Scientist: The target is the bacterial addiction module toxin RelE: MRVIALSTLKACWENNQALMDAREPALAWYRHVQKANWSTPADVKRDFRNASILRDGRVVFNIAGNKYRLVVWINYAYRVVYIRFIGTHAQYDAIDAQTI

The starting antibody Fv, numbered sequentially along each chain, is: VH: QVQLQETGGGLVQPGGSMKISCVTSGFTFSDYYMSWVRQSPGKGLEWVAEISSKAYGGTTYYAPSVKGRFTVSRDDSQNMVYLQMNNLRAEDTGIYYCAQSRGPFEGMNYWGQGTTVTVSS VL: DIVLTQTPLTLPVSPGQRATISCRASQSDLPGIMIIINWYQQKPGQPPKLLVHANKNLHSGVPARFSGSGSGTDFTLTIHPVEPEDFATYYCQQHFKNRYTFGGGTKLEIK

Computed backbone of the complex, before any changes:
């Protein structure tokens, strides 16, 4: 998958050192997704069993266990993943993953 | 190759109704989101409505200014997208473009030439 | 809604010079969100044409003299060198909360 963009992931811990433990799990997620060939939501669930599949190409991943949430939009036809949000569980509670 | 052509514009009275259409060719229509965008000298470009691809359920989205009055729809067998416009107002006057995109963040790749809708007494 | 403010409204330049067009997004109160800007060119009597998508990616067939940059709330489209065919109006666009908004446009004019 083409992932847009790595800079969005890096901003999570580069702007807040308290979130530095997101770095390695988020980068591991990024490297896996770059090599993945997801054609359907089922392919995503096969690779990330704890991912939440929402409507209209939206997916929520858990990063570093339950500590961080990563929200994406996926274009399966063109194999593109747009990062919409990454943050703590508390920050995630303040957003609507279906619409950001 | 890629072609979009809007039709059905014209003059309509305030409170009236009109349906405009966009016929497409040169791409796999069912894979694409379709949007309606209007343009007027006083308002510039204004997004009106979008319908997602068949794979994403054909979900419809509307600008607040038209929600409840306009209905976007698609016919993937004929490669067409439609905009039903009801309870038309003077501020709905403009050139209406149809545009295709891969999704909400991909940009609107190709646009039609537009059809003019004039809402006037 | 995210409001996009373009500056300047009119930009007079001579061919061969650099043109820089700004697009400022209204403040987002939500941390961790990425604003994605697309750029369009429109000539009189024609529909808009996509130039740049996702902040910095040139659309197919767009000349390398066009470039997009920026992050956060401040984005730019740069044309260098400006060619005679580049005199047009330029719009930025974003998508947030199921809605698209466009900037008001910047008219690039011959000086």
């Amino acid at each position: 998958m083409r992932v847009i963009a790595l800079s969005t992931l890096k901003a999570c811990w580069e702007n807040n050192q308290a979130l530095m433990d997101a770095r390695e799990p988020a980068l591991a997620w990024y490297r896996h997704v770059q090599k993945a060939n997801w054609s359907t939501p089922a392919d995503v669930k096969r690779d990330f069993r704890n991912a939440s599949i929402l409507r209209d190409g939206r997916v929520v991943f858990n990063i570093a266990g339950n500590k961080y949430r990563l929200v994406v939009w996926i274009n399966y036809a063109y194999r593109v993943v747009y990062i919409r949000f990454i943050g703590t569980h508390a920050q995630y509670d303040a957003i609507d993953a279906q619409t950001i | 190759q890629v072609q979009l052509q809007e039709t059905g514009g014209g003059l309509v009275q305030p409170g009236g109704s009109m349906k405009i259409s966009c016929v497409t060719s040169g791409f796999t229509f069912s894979d694409y989101y379709m949007s309606w965008v209007r343009q007027s000298p006083g308002k510039g470009l204004e997004w009106v409505a979008e319908i997602s691809s068949k794979a994403y359920g054909g979900t419809t989205y509307y600008a607040p200014s038209v929600k409840g009055r306009f209905t976007v729809s698609r016919d993937d067998s004929q490669n067409m997208v439609y905009l039903q416009m009801n309870n038309l107002r003077a501020e709905d006057t403009g050139i209406y473009y149809c545009a295709q995109s891969r999704g909400p963040f991909e940009g609107m790749n190709y646009w039609g030439q537009g059809t003019t809708v004039t809402v006037s007494s | 809604d995210i409001v996009l403010t373009q500056t300047p409204l009119t930009l007079p330049v001579s061919p061969g010079q650099r043109a820089t067009i700004s697009c400022r997004a209204s403040q987002s109160d939500l941390p961790g969100i990425m604003i994605i800007i697309n750029w369009y060119q429109q000539k009189p009597g024609q529909p808009p044409k996509l130039l740049v998508h996702a902040n910095k990616n040139l659309h197919s067939g767009v000349p390398a003299r066009f470039s997009g940059s920026g992050s956060g709330t401040d984005f730019t489209l740069t044309i260098h060198p400006v060619e005679p065919e580049d005199f047009a109006t330029y719009y930025c666009q974003q998508h947030f909360k199921n809605r698209y908004t466009f900037g008001g446009g910047t008219k690039l004019e011959i000086k």

Colleague: Every structure and binding effect here is computed, not measured.

Scientist: The first round swaps heavy P104Y, light M34Y and light H53W. What do the old residues touch?

Colleague: Heavy P104 rests on target W73, light M34 meets T8 and hydrogen-bonds through its backbone to R84, and light H53 grazes R2 and Y82. Computed binding stays about level. Light Y34 reaches further, along target I83 to I86, but the added contact brings no evident net gain. We keep the starting design.

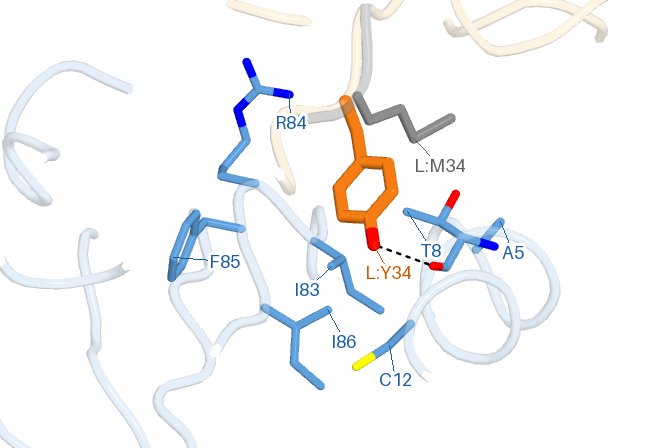
Light M34Y near target T8 and R84, with the old side chain gray, the new one orange and target residues blue. Each close-up shows one of several predicted models, with close polar atoms joined by dashes; some don't hold up in repeat predictions, and the text doesn't count them.

Scientist: What about light N98M, in CDR-L3?

Colleague: The asparagine only brushes target Q98 and T99. The variant is about as likely to bind, by the model. Methionine settles against T99, apparently too small a contribution to matter.

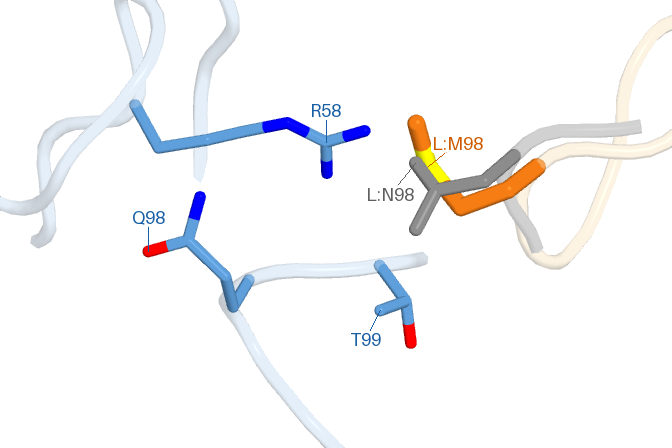
Light N98M with target R58, Q98 and T99.

Scientist: And heavy Y33Q, Y56Q and P104A together?

Colleague: Heavy Y33 skims target D56 and W73, and P104 lies on W73. Heavy Y56, in CDR-H2, covers target D56, G57 and Y76 and hydrogen-bonds to the backbone of I74 and Y76. Computed binding goes down. Heavy Q56 keeps only target D56, A104 hardly reaches W73, and Q33 has no stable contact. Losing the ring surfaces probably hurts, though the swaps can't be separated.

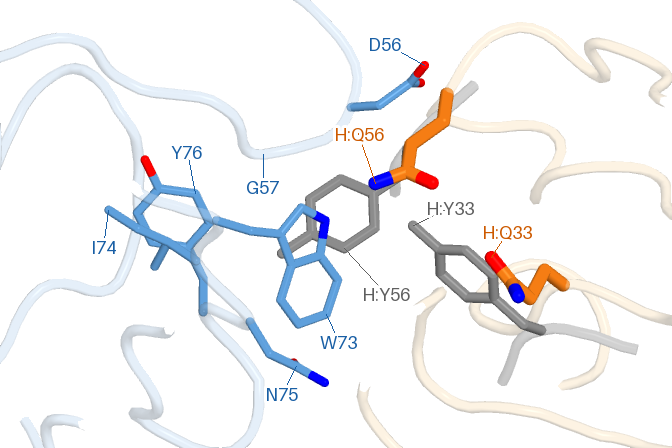
Heavy Y56Q and Y33Q with target D56, G57 and W73 to Y76.

Scientist: What does light P31R do in CDR-L1?

Colleague: The proline sits at the fringe of target F85 and Q91. There is no real change in computed binding. Arginine stays just as peripheral, so its charge seems to find no partner.

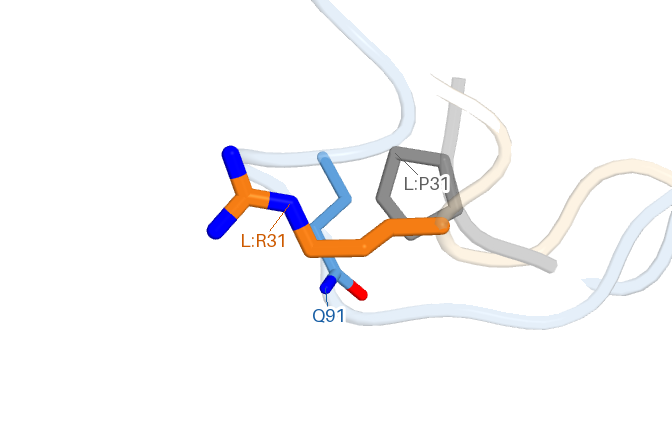
Light P31R beside target Q91.

Scientist: How about heavy F105K, in CDR-H3?

Colleague: The phenylalanine nestles against target W73, Y82 and R84. With lysine, the design is far less likely to bind, by the model, and no reliable complex emerges. A flat ring suits those aromatics and the arginine's face, whereas lysine presumably gives up that fit and brings positive charge near R84.

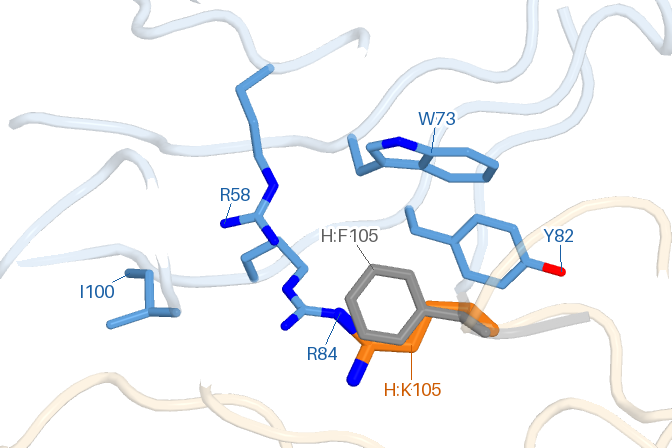
Heavy F105K with target R58, W73, Y82, R84 and I100.

Scientist: Back at light P31, with its faint contacts to target F85 and Q91, what about P31L?

Colleague: Computed binding holds steady. Leucine does lean on Q91, but that seems to add little. We still have the starting design.

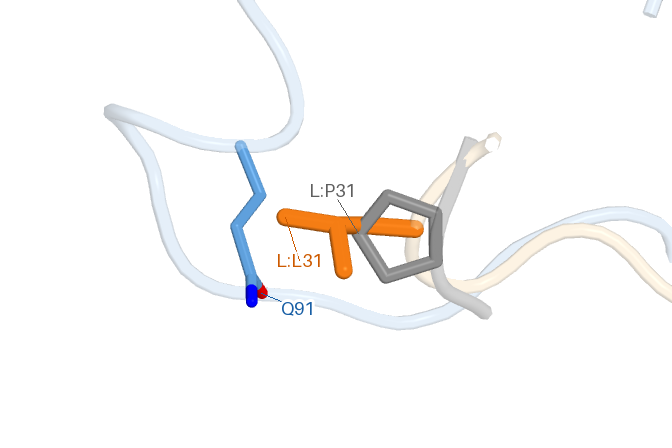
Light P31L beside target Q91.

Scientist: Suppose heavy Y56D is the only swap, replacing the tyrosine that spans target D56, G57, I74 and Y76?

Colleague: That is less likely to bind, by the model. The aspartate touches only target D56, like charge against like, and the hydrogen bonds to the target backbone vanish. This single swap shows that the position matters, probably for the tyrosine's reach and hydroxyl.

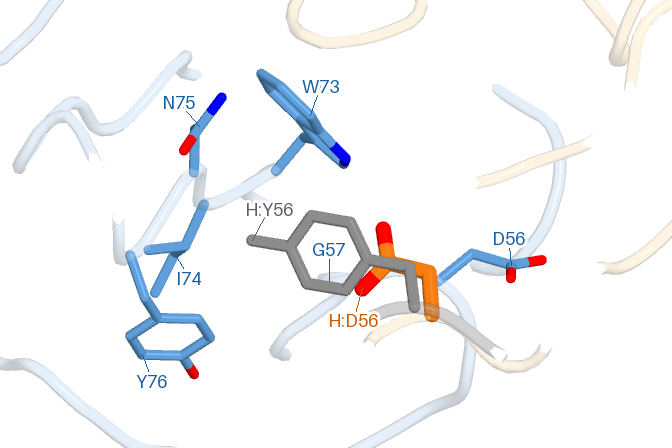
Heavy Y56D with target D56, G57 and W73 to Y76.

Scientist: And heavy Y56L with light I36E and N57K?

Colleague: Alongside that same tyrosine's contacts, light I36 rests against target Y82 and light N57 hydrogen-bonds to R2. Computed binding falls. Light E36 forms a salt bridge with R84, but K57 loses R2, and heavy L56 retains only target D56. Glutamine, aspartate and leucine all miss the backbone bonds, suggesting that neither polarity nor hydrophobicity alone replaces tyrosine.

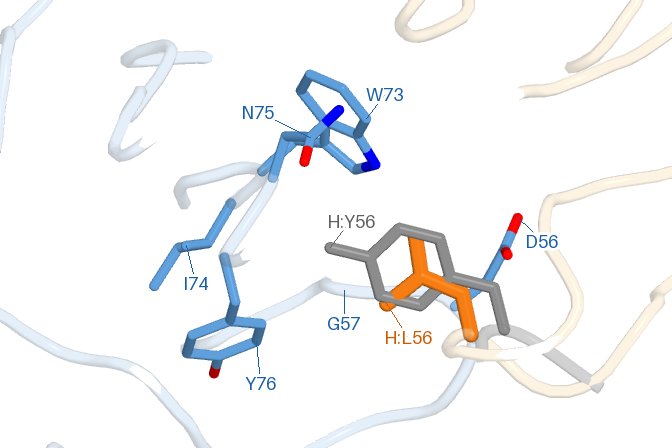
Heavy Y56L with target D56, G57 and W73 to Y76.

Scientist: The next round combines heavy R102L with light P31L, G32I and F96H. What is there beforehand?

Colleague: Heavy R102 lies against target Y78, and its backbone hydrogen-bonds to N75. Light P31 and G32 skirt the region around F85, and light F96 touches I100. The combination is less likely to bind, by the model. Heavy L102 and light H96 preserve their contacts, and light L31 takes up Q91, A94 and I95 as light L30 releases I95. The contacts don't explain the drop.

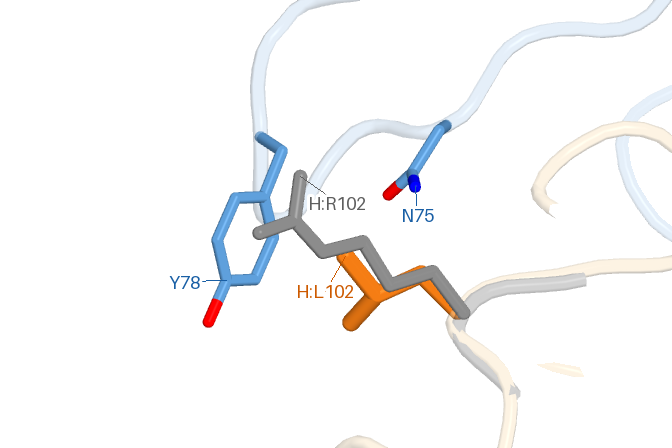
Heavy R102L with target N75 and Y78.

Scientist: What about heavy Y32M, Y33L and R102N, plus light F96M?

Colleague: Heavy Y32 touches and hydrogen-bonds to target Y78, Y33 skims D56 and W73, R102 holds N75 and Y78, and light F96 meets I100. Computed binding is essentially unchanged. Heavy M32 nearly lets go of Y78, but N102 hydrogen-bonds to it, perhaps compensating. Light M96 still meets I100. The starting design remains the best design so far.

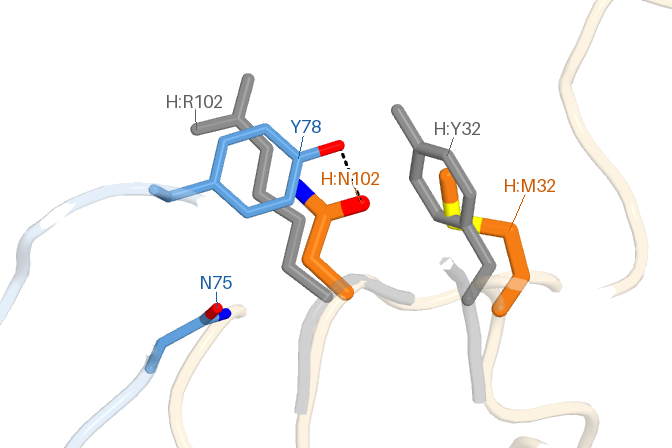
Heavy R102N and Y32M with target N75 and Y78.

Scientist: Now heavy F105Y with light M34V and N57D?

Colleague: Heavy F105 sits among target W73, Y82 and R84, light M34 meets T8 and R84, and light N57 hydrogen-bonds to R2. Computed binding goes up sharply. Heavy Y105 keeps the ring contacts and adds hydrogen bonds to R58, R84 and the I100 backbone. Light V34 pairs backbone to backbone with R84, and light D57 makes a salt bridge with R2. Each plausibly helps, though none is tested alone. All three carry forward into the best design so far.

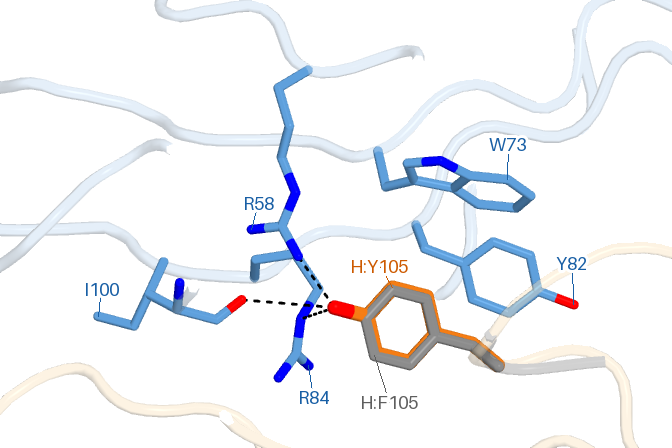
Heavy F105Y with target R58, W73, Y82, R84 and I100.

Scientist: On that design, what about heavy R102G with light P31F, I36N and K97N?

Colleague: Heavy R102 engages target N75 and Y78, light P31 now touches Q91, light I36 meets Y82, and light K97 pairs with the T99 backbone. The result is more likely to bind, by the model, and all four swaps stay. Heavy G102 and light N97 retain their backbone bonds, while light F31 and N36 touch little. Heavy E106 gains a hydrogen bond to N75, so neighbors may be settling better, but the cause is uncertain.

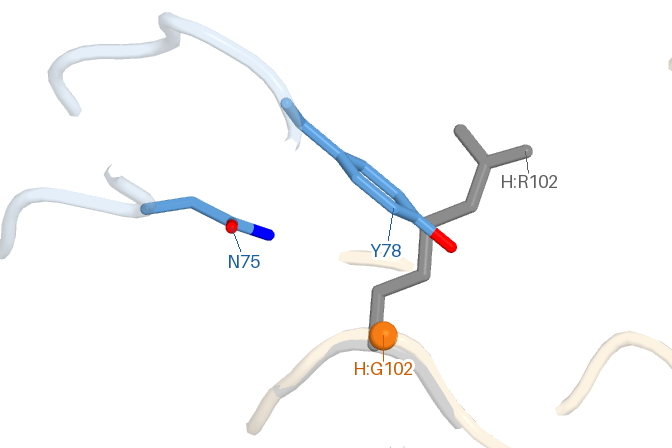
Heavy R102G with target N75 and Y78.

Scientist: Then heavy G102K with light G32I and V34L?

Colleague: Heavy G102 bonds to target N75 through its backbone, light G32 grazes R84, F85 and I100, and light V34 engages T8 and R84. Computed binding goes down, so the swaps are dropped. Light L34 keeps the valine's contacts, and I32 touches little. Heavy K102 reaches Y78 while heavy E106 loses Y78 and N75, which may be the cost. Light G32I has also appeared in an earlier setback, though never alone.

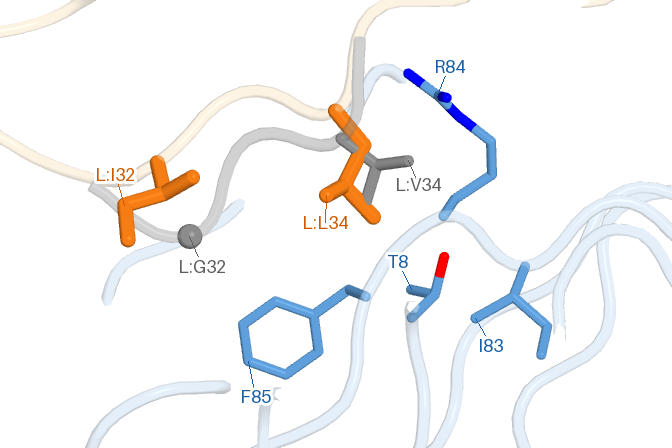
Light V34L and G32I with target T8, I83, R84 and F85.

Scientist: What happens with heavy Y56I and E106N, plus light G32T?

Colleague: Heavy Y56 covers target D56, G57 and W73 and bonds to the I74 and Y76 backbone. Heavy E106 hydrogen-bonds to N75 and Y82 and lies against Y78 and Y82, while light G32 is marginal. This is much less likely to bind, by the model, with no dependable placement on the target. Disturbing two hydrogen-bonding anchors at once is a plausible cause.

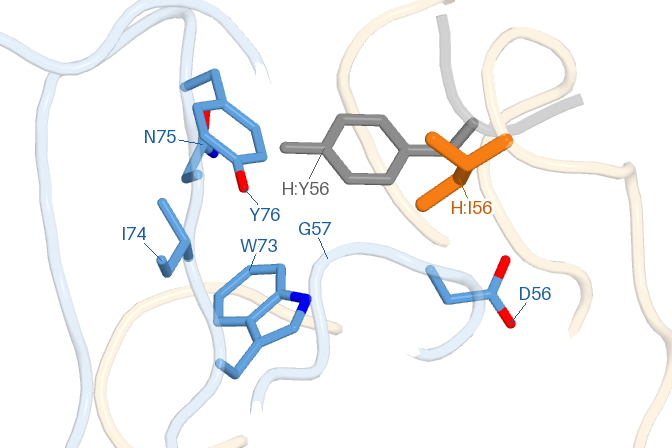
Heavy Y56I with target D56, G57 and W73 to Y76.

Scientist: And heavy E106K alone, replacing the glutamate among target N75, Y78 and Y82?

Colleague: Computed binding drops steeply, and the model can't settle on a complex. A carboxylate accepts hydrogen bonds, while lysine's amine donates them and reverses the charge. The site probably needs that acceptor.

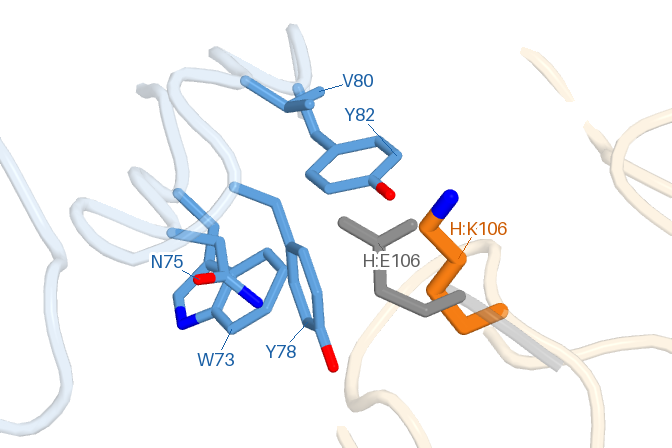
Heavy E106K with target W73, N75, Y78, V80 and Y82.

Scientist: What about light G32P, where the glycine just brushes target R84, F85 and I100?

Colleague: By the model, it is more likely to bind, and it becomes the best design so far. Proline makes no lasting target contact, but neighboring light F31 now rests on A94 and I95. Proline restricts the backbone, so it may hold CDR-L1 in a useful shape, which isoleucine and threonine would not impose in the same way.

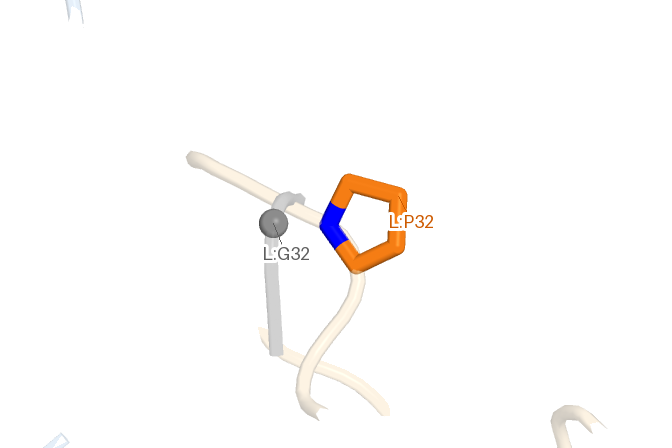
Light G32P, with no target residue close enough to be drawn.

Scientist: And heavy Y33N, Y105W, E106R and N109F?

Colleague: Heavy Y33 and N109 only graze target W73 and Y78, respectively. Heavy Y105 engages R58, W73, Y82 and R84, and E106 holds N75, Y78 and Y82. Computed binding goes down heavily, leaving no trustworthy structure. Arginine repeats the charge reversal at heavy 106, and tryptophan lacks tyrosine's hydroxyl, but no single swap can be blamed. None is kept.

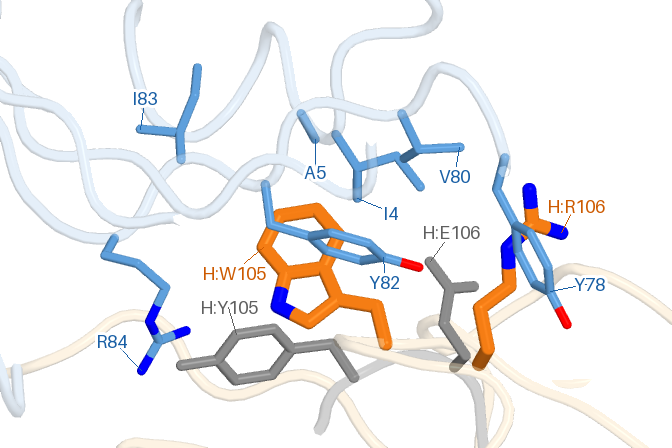
Heavy Y105W and E106R, laid onto the earlier design's pose, with target Y78, V80, Y82 and R84.

Scientist: Which design is best overall?

Colleague: The one carrying heavy R102G and F105Y with light P31F, G32P, M34V, I36N, N57D and K97N. Its predicted interface is confident, and it is far more likely to bind than the start, by the model.

Its sequence is: VH: QVQLQETGGGLVQPGGSMKISCVTSGFTFSDYYMSWVRQSPGKGLEWVAEISSKAYGGTTYYAPSVKGRFTVSRDDSQNMVYLQMNNLRAEDTGIYYCAQSGGPYEGMNYWGQGTTVTVSS VL: DIVLTQTPLTLPVSPGQRATISCRASQSDLFPIVININWYQQKPGQPPKLLVHANKDLHSGVPARFSGSGSGTDFTLTIHPVEPEDFATYYCQQHFNNRYTFGGGTKLEIK

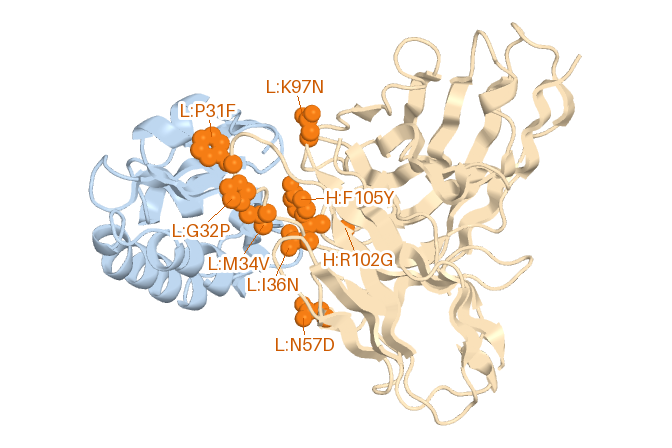
The final complex, with the target pale blue, the binder pale orange and side chains that differ from the start as orange spheres.

Scientist: So what does this target want from a binder?

Colleague: The predictions favor three heavy-chain anchors. Position 105 wants an aromatic ring against target W73, Y82 and R84, with tyrosine also bonding to R58 and R84. Position 106 wants glutamate's hydrogen-bond acceptors at N75 and Y82. Position 56 wants tyrosine, covering target D56 and G57 and reaching the I74 and Y76 backbone.

On the light chain, they favor proline at 32, probably for loop shape. With less certainty, they favor phenylalanine at 31 against target Q91, A94 and I95, valine at 34 beside R84, and aspartate at 57 opposite R2. Heavy 102 and light 97 bond through their backbones, so they don't appear to need long side chains.

The swaps to avoid are those that put positive charge at heavy 105 or 106, or a smaller, nonaromatic residue at heavy 56. Simply adding contact at the edges, as at light 98, does little for computed binding.